# Tuning a nanobody against the endonuclease MUS81

The target was crossover junction endonuclease MUS81 from fabids, possibly a single domain of it: MTVSDVFSIQLMQVPQVTEEVALAVLDLYPTLLSLARAYSLLESDVAAQEEMLRTQSNNVVNAGASKNIFHLVWGN

The starting binder was a nanobody of 122 residues: QVQLQESGGGLVQAGGSLRLSCAASGRSISDLQLGWFRQAPGKEREFVAAVTRLGIITYNADSVKGRFTISRDNAKNTVSLQMNSLKPEDTAVYYCAAWSYGIRIRGEYDYWGQGTQVTVSS

Here is the predicted structure of the unmutated complex.
Amino acid sequence: MTVSDVFSIQLMQVPQVTEEVALAVLDLYPTLLSLARAYSLLESDVAAQEEMLRTQSNNVVNAGASKNIFHLVWGN
Amino acid sequence: QVQLQESGGGLVQAGGSLRLSCAASGRSISDLQLGWFRQAPGKEREFVAAVTRLGIITYNADSVKGRFTISRDNAKNTVSLQMNSLKPEDTAVYYCAAWSYGIRIRGEYDYWGQGTQVTVSS
């Protein structure tokens, strides 16, 4: 089991995150740190943060998954 | 450091097809985002297509959507651009580019090729 496998399993615990969605996130951001850093660059723009993964993934990450990942990872 | 070299450019009639290739040397491309840009005379360099490091996500400029397909071959250390239904407006120098972090449609890529000329005659 690789580090990427662990991160993908953790992502799949998020509502609406399927294996396909988790792999697309990993394709963009291989680690939790890299994902969190990307959210931090959007500062407090919650609308942009909620849409970040959806837009960056060319809709492979659907809107619900994008929002749920943001709030679980960064909104806490 | 990676060095990128484009090939496959040339003269083609409108409606035709052409396949560009970009060979990388110096390091593996397996952890890089790869893309194609183009620059026509008197215009700014513009984005054409990109593919993420795992190949799961691809991007195309609206002007080429449905006509151009980017692909990567990590075993051969190459990225390719299949160009179909070519138009005179596609005439430009095409550049291969690579980026290590995130997705870039605009801005600076870390590495650039020298370019290959594509000329589409009417």
């Amino acid at each position: 089991m690789t580090v990427s496998d662990v991160f993908s399993i953790q992502l799949m615990q998020v509502p609406q995150v399927t294996e396909e969605v988790a792999l697309a996130v990993l394709d963009l951001y291989p680690t939790l740190l890299s994902l969190a850093r990307a959210y931090s660059l959007l500062e407090s723009d919650v609308a942009a943060q909620e849409e970040m993964l959806r837009t960056q993934s060319n809709n492979v990450v659907n809107a619900g998954a994008s929002k749920n990942i943001f709030h679980l990872v960064w909104g806490n | 450091q990676v060095q990128l070299q484009e090939s496959g450019g040339g003269l083609v009639q409108a409606g035709g097809s052409l396949r560009l290739s970009c060979a990388a040397s110096g390091r593996s491309i397996s952890d890089l985002q790869l893309g194609w840009f183009r620059q026509a005379p008197g215009k700014e360099r513009e984005f054409v297509a990109a593919v993420t490091r795992l190949g799961i996500i691809t991007y195309n400029a609206d002007s080429v959507k449905g006509r151009f397909t980017i692909s990567r071959d990590n075993a051969k250390n190459t990225v390719s651009l299949q160009m179909n239904s070519l138009k005179p407006e596609d005439t430009a120098v095409y550049y291969c580019a690579a980026w290590s972090y995130g997705i870039r449609i605009r801005g600076e890529y870390d590495y650039w090729g020298q370019g290959t000329q594509v000329t589409v005659s009417s």

Residues are numbered sequentially along each chain, not by an antibody scheme. All structures and rankings here were computed, and none was measured.

The site spanned two stretches of the target, Leu23 to Ser34 and Thr55 to Val60, each part helix and part loop. The nanobody initially reached it mainly through CDR2, where Thr52, Arg53, Leu54 and Ile56 hydrogen-bonded to target Asp27. Binder Ile57 lay against target Ala24, Leu28 and Ser57, while binder Thr58 and Tyr59 bonded to target Asn58 and Gln56, respectively. From CDR3, Ile103 touched target Leu28.

Each trial mutated the working design, meaning the best so far, and was ranked against it.

## Trial 1: G55N + I103P

G55N + I103P ranked worse than the starting design. Binder Gly55 had only grazed target Asp27, and Ile103 had rested on target Leu28; the variant could not be placed reliably. Proline shortens the side chain and restricts the backbone, so it may have disturbed CDR3, although Asn55 could also have contributed.

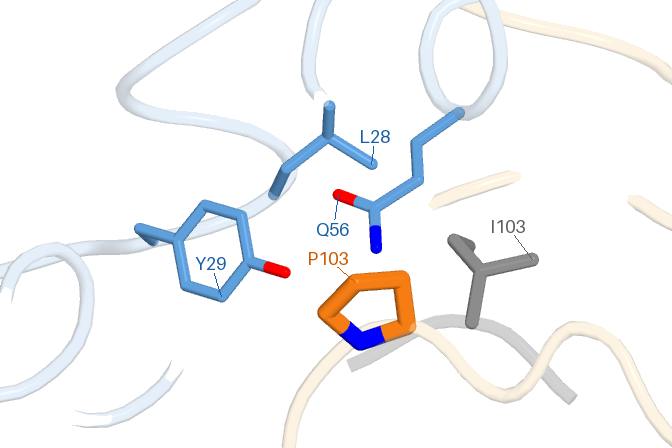
I103P near target Leu28, Tyr29 and Gln56, with the old side chain gray, the new one orange and target residues blue. Only one of the repeated predictions is pictured each time, with dashes for its possible hydrogen bonds; a bond that most other predictions lack is treated as absent in the text.

## Trial 2: T52P + I57G + G102R

This combination ranked far worse, and no dependable complex emerged. Proline lacks the hydroxyl that binder Thr52 could offer target Asp27, and glycine leaves nothing to cover target Ala24 and Leu28 as Ile57 had. Binder Gly102 had made no consistent contact, so the effect of arginine there was unclear.

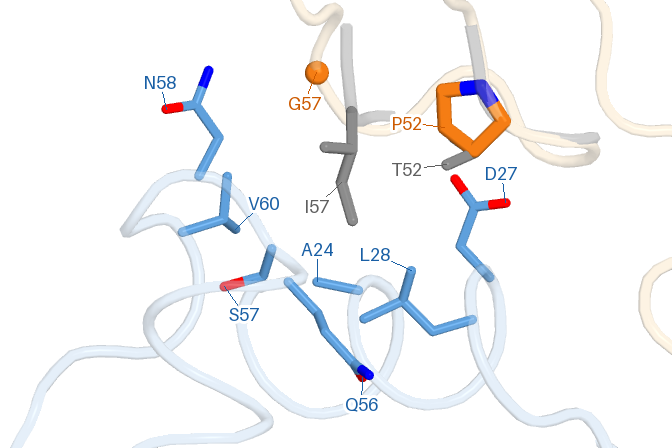
I57G and T52P laid onto the earlier pose, near target Ala24, Asp27 and Leu28.

## Trial 3: I56L + Y59H

I56L + Y59H ranked better and became the working design. Binder Leu56 kept isoleucine's contacts with target Leu23 and Asp27 but let go of Ala24. Binder His59, like the tyrosine, bonded to the target's Gln56 backbone and lay against Gln56 and Asn58.

The new contacts appeared elsewhere. Binder Gln33 hydrogen-bonded to the backbone of target Asp27 and Leu28, and binder Gly102 formed a backbone-to-backbone bond with Leu28. These conservative mutations may have let the loops settle more closely, though neither was tested alone.

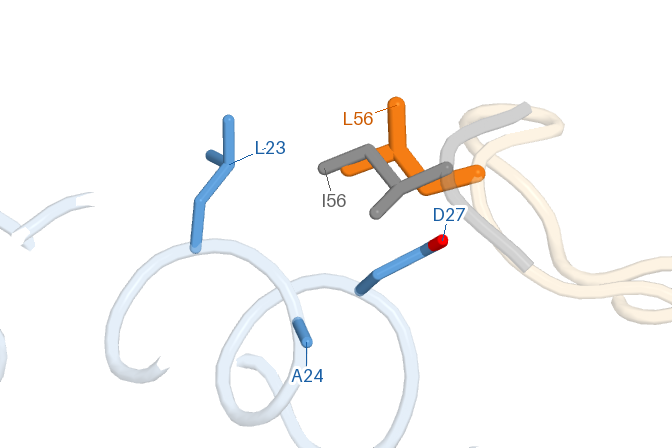
I56L beside target Leu23, Ala24 and Asp27.

## Trial 4: L54N + G55A + L56R

With L54N + G55A + L56R the design again ranked better, and all three mutations were carried forward. Binder Asn54 retained leucine's packing and backbone bond to target Asp27 and added a side-chain hydrogen bond, as suits an amide beside a carboxylate. Ala55, like glycine, hardly met Asp27. Arg56 preserved the contacts with target Leu23 and Asp27; its charge may complement the aspartate, but no salt bridge was seen.

There were costs: binder Gln33 lost its bond to target Leu28, and binder Arg53 lost its bond to Leu26 and its own backbone's bond to Asp27. The added Asn54 bond was a plausible, unproven source of the gain.

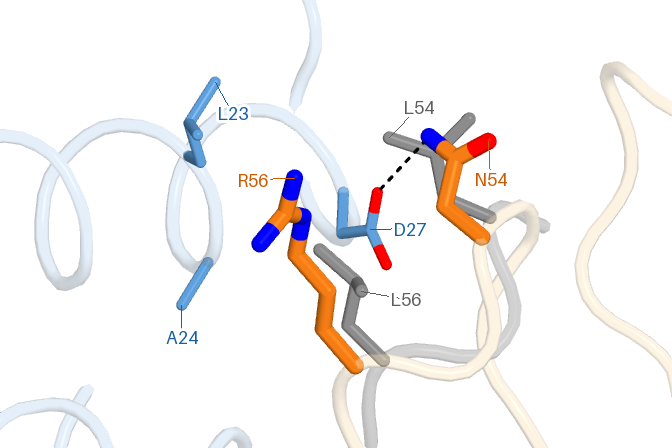
L56R and L54N beside target Leu23, Ala24 and Asp27.

## Trial 5: T52N + R56M + Y101V

These mutations ranked far worse than the new working design and left the binding mode unresolved. Binder Thr52 had been bonding to target Asp27 and touching Leu28, a fit that asparagine may not reproduce. Met56 removed the charge beside Asp27, and Val101 was probably too short to replace a tyrosine spanning target Tyr29, Pro30 and Ser34.

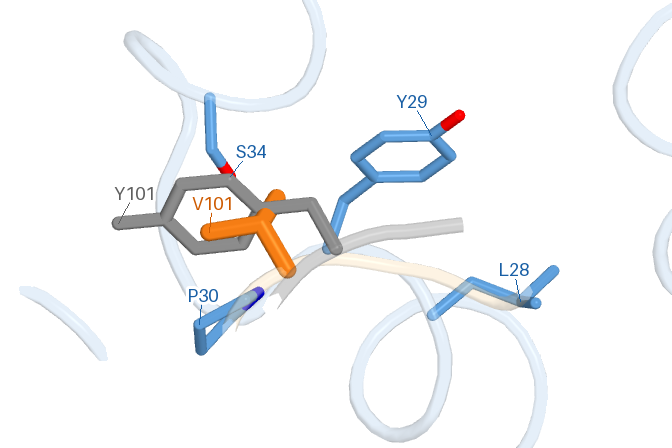
Y101V laid onto the earlier pose, near target Tyr29, Pro30 and Ser34.

## Trial 6: T52N + R53N + G102Q

A far worse ranking followed T52N + R53N + G102Q, with no credible placement. Besides replacing Thr52, the variant shortened binder Arg53, which had bonded to the target's Asp27 backbone and reached Pro30. A side chain at binder position 102 may also have crowded the backbone bond that glycine made with target Leu28.

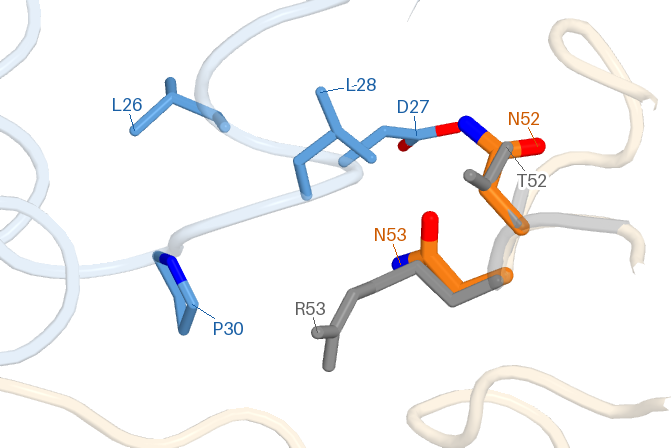
R53N and T52N laid onto the earlier pose, near target Asp27, Leu28 and Pro30.

## Trial 7: T52F + R56K

T52F + R56K ranked far worse, and its position on the target was uncertain. Lysine kept the charge and much of the length of binder Arg56. Phenylalanine was the more drastic change and the likelier cause, putting a bulky ring with no hydroxyl where Thr52 had met target Asp27 and Leu28.

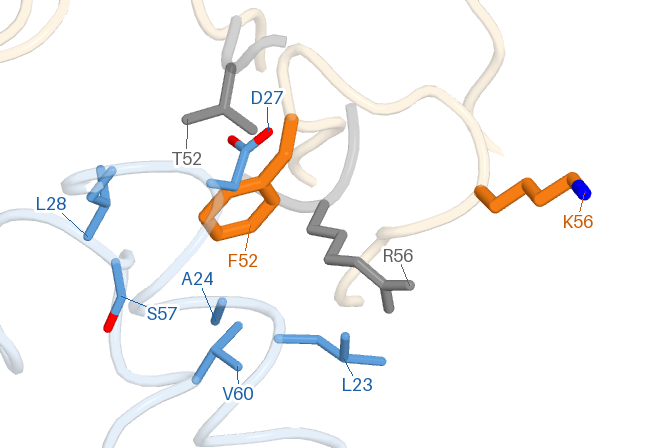
T52F and R56K near target Leu23, Asp27 and Leu28.

## Trial 8: T52G + R56I + H59Y

This variant ranked far worse and gave no trustworthy pose. Ile56 and Tyr59 restored binder residues that had contacted the target in the starting design, so suspicion fell on Gly52, which had no side chain for target Asp27 or Leu28. The reversions might still have fitted poorly in the altered loop.

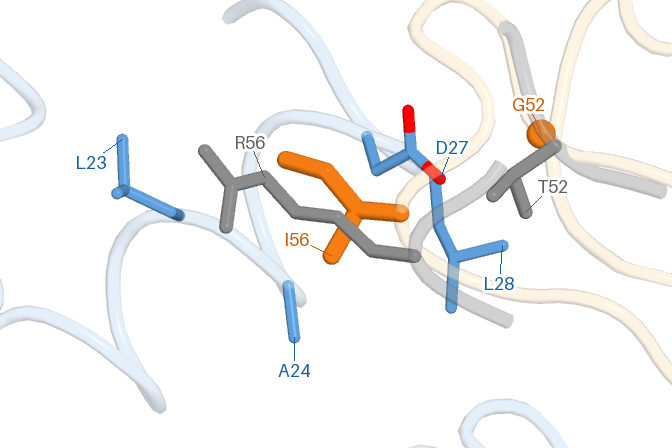
R56I and T52G near target Leu23, Ala24, Asp27 and Leu28.

## Trial 9: R53K + I57N + I103Q

The ranking was far worse for R53K + I57N + I103Q, which failed to dock convincingly. Both binder isoleucines had covered target Leu28, and polar amides were probably poor partners for that hydrophobic surface. Lys53 kept arginine's charge but may have missed its bond to the target's Asp27 backbone.

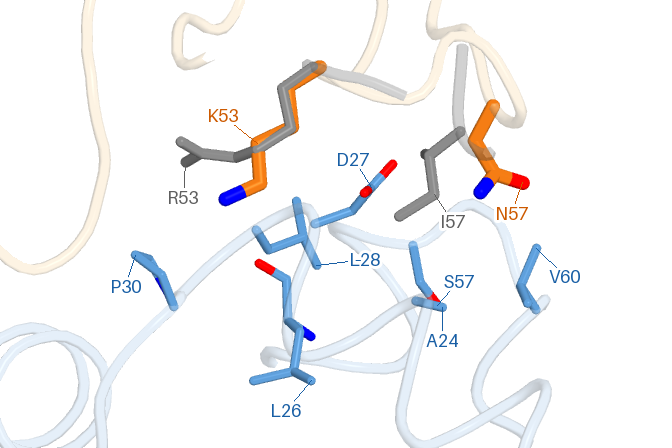
I57N and R53K laid onto the earlier pose, near target Ala24, Asp27, Leu28 and Pro30.

## Trial 10: R53H + I57Y + H59D

R53H + I57Y + H59D also ranked far worse, without a reliable complex. Histidine shortened the reach of binder Arg53, and tyrosine may have overfilled Ile57's place against target Ala24 and Leu28. Binder His59 had bonded to backbone at target Thr55 and Gln56; a charged aspartate could not donate such bonds.

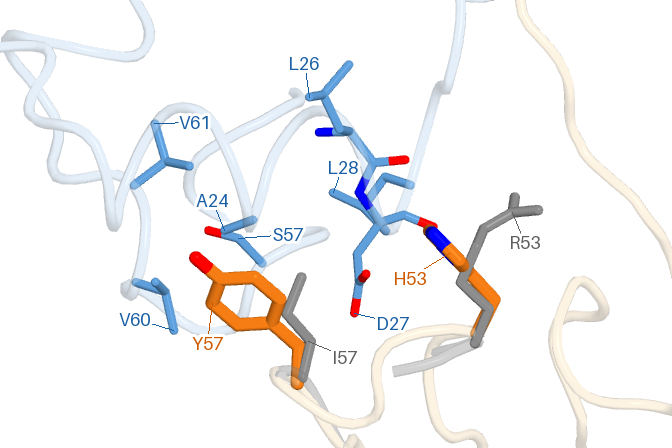
I57Y and R53H laid onto the earlier pose, near target Ala24, Asp27, Leu28 and Ser57.

## Trial 11: T52H + H59L

The pair T52H + H59L ranked far worse, leaving no clear pose. Histidine can hydrogen-bond, but its ring may not fit where binder Thr52 met target Asp27. Leu59 had no polar side-chain atoms for the backbone of target Thr55 and Gln56, so both stretches of the site potentially lost an anchor.

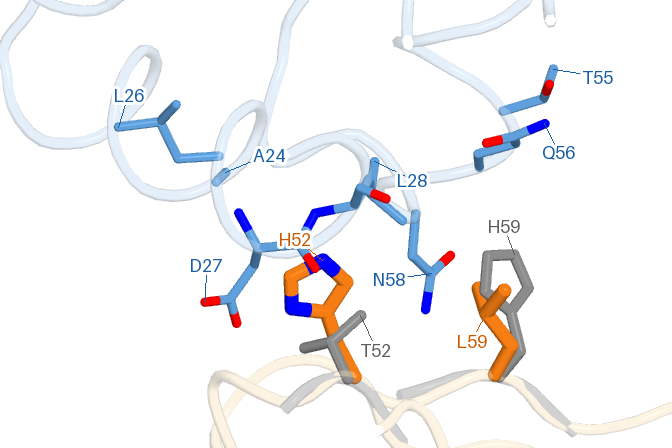
H59L and T52H laid onto the earlier pose, near target Asp27, Leu28, Thr55 and Gln56.

## Trial 12: N54S + I57M + I105L

N54S + I57M + I105L ranked worse. Binder Ser54 kept asparagine's hydrogen bonds to target Asp27 but lost its packing. Met57 retained isoleucine's contacts and extended to target Asp27 and Val60, while Leu105 stayed as peripheral to target Tyr29 and Gln56 as isoleucine had been.

Meanwhile, binder Arg56 lost its hold on Asp27, and Thr52 came away from Leu28. Methionine's wider reach apparently did not make up for a looser fit around the aspartate.

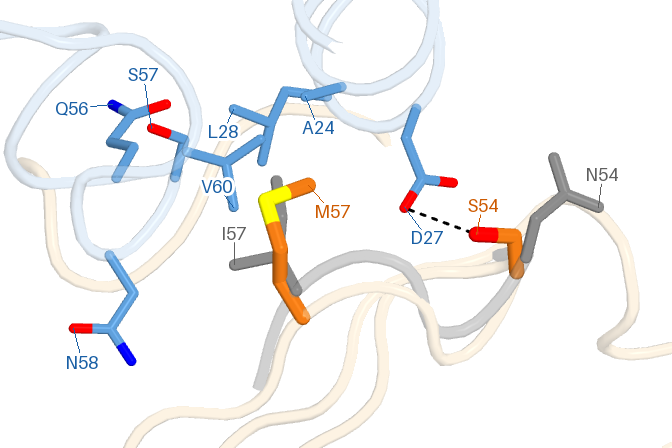
I57M and N54S near target Ala24, Asp27, Leu28 and Val60.

## Trial 13: Q33R + H59Y

Combining Q33R + H59Y ranked far worse, and the model found no convincing arrangement. Binder Gln33 had bonded to the target's Asp27 backbone, where a longer, charged arginine may not fit. Tyr59 had been compatible with the starting pose, which pointed toward Arg33, although giving up His59 could also have mattered.

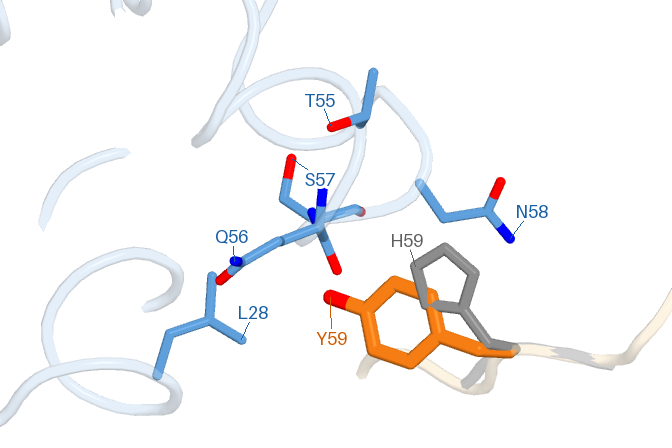
H59Y laid onto the earlier pose, near target Thr55, Gln56 and Asn58.

## Trial 14: R53N + I57L + Y101M

These three mutations ranked far worse and yielded no dependable pose. Binder Arg53 and Tyr101 had both rested on target Pro30, and their replacements lacked arginine's length and tyrosine's ring. Leu57 remained hydrophobic but branched differently against target Ala24 and Leu28. Their separate effects could not be told apart.

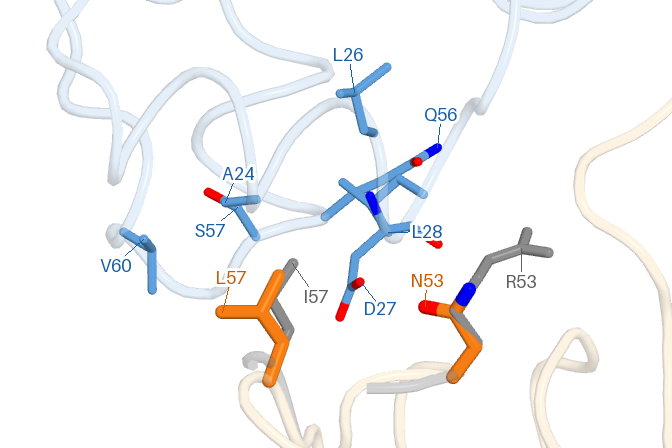
I57L and R53N laid onto the earlier pose, near target Ala24, Asp27 and Leu28.

## Trial 15: Q33P + T52G + R56V

Q33P + T52G + R56V ranked far worse. Binder Pro33 and Gly52 merely brushed target Asp27, losing the hydrogen bonds that glutamine and threonine had made. Val56 kept its backbone bond and packing there but traded target Leu23 for Ala24.

Binder Asn54 also lost its side-chain bond and packing with Asp27. Binder Arg53 rearranged, bonding to target Leu26 and using its own backbone for Asp27, but this seemingly could not offset the lost side-chain bonds.

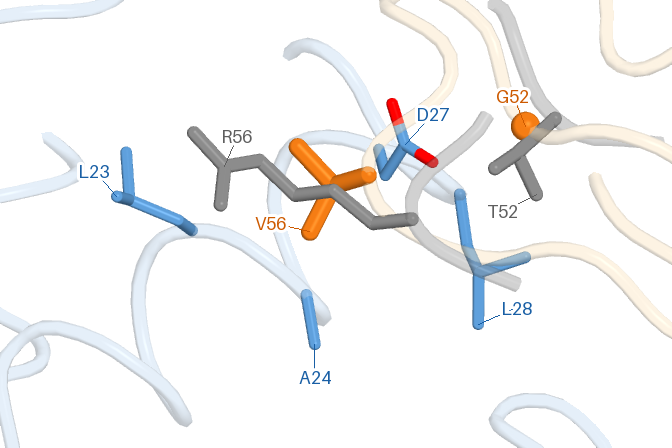
R56V and T52G near target Leu23, Ala24, Asp27 and Leu28.

## Trial 16: Y101N + G102N + I105L

Confined to CDR3, Y101N + G102N + I105L ranked far worse and could not be positioned reliably. Asn101 removed the binder ring lying on target Tyr29, Pro30 and Ser34, and Asn102 may have disrupted glycine's backbone bond to target Leu28. Binder position 105 had scarcely reached the target. An unchanged CDR2 was evidently not enough to secure the pose.

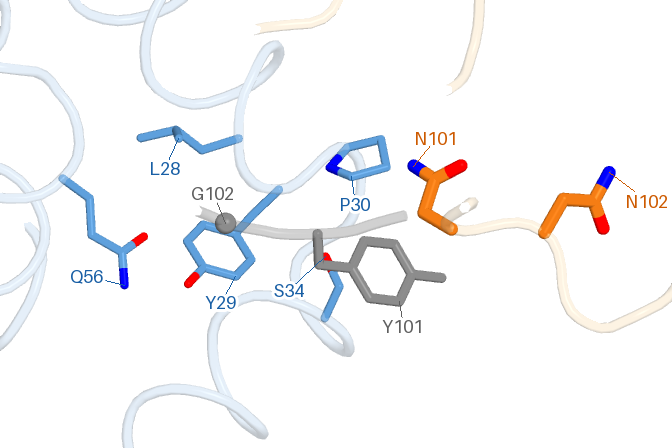
Y101N and G102N laid onto the earlier pose, near target Leu28, Tyr29, Pro30 and Ser34.

## The final design

The best design came from trial 4 and carried L54N + G55A + I56R + Y59H relative to the start: QVQLQESGGGLVQAGGSLRLSCAASGRSISDLQLGWFRQAPGKEREFVAAVTRNARITHNADSVKGRFTISRDNAKNTVSLQMNSLKPEDTAVYYCAAWSYGIRIRGEYDYWGQGTQVTVSS

It ranked far better than the starting nanobody, and its interface was predicted with moderate confidence.

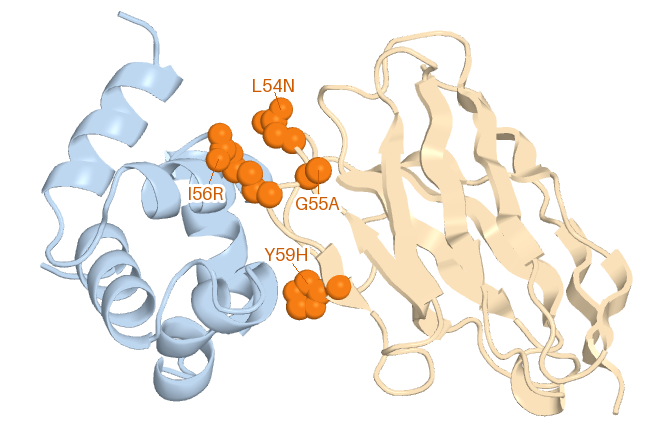
The final complex, with the target pale blue, the binder pale orange and side chains that differ from the start as orange spheres.

## What this target wants from a binder

The predictions favored surrounding target Asp27 with hydrogen bonds from binder Gln33, Thr52, Arg53, Asn54 and the backbone of residue 56. A small hydroxyl side chain seemed to suit position 52: every variant that replaced Thr52 ranked far worse, though always alongside other mutations. Position 56 appeared more tolerant, with isoleucine, leucine and arginine all able to lie against target Leu23 and Asp27.

Beside this polar cluster, the models favored branched hydrophobic side chains, binder Ile57 and Ile103, over target Leu28, with Ile57 also covering Ala24. They favored an aromatic Tyr101 against target Tyr29 and Pro30, and a glycine at 102 bonding to the Leu28 backbone. On the other stretch, the backbone of binder Thr58 and the polar ring of His59 held target Thr55, Gln56 and Asn58.

The changes to avoid, as far as these combined mutations could show, were replacing Thr52, shortening Arg53, putting polar or bulky residues at 57, removing the ring at 59 or 101, and adding a side chain at 102. The predicted gains came from CDR2 changes that preserved the main anchors while new hydrogen bonds formed around target Asp27 and Leu28.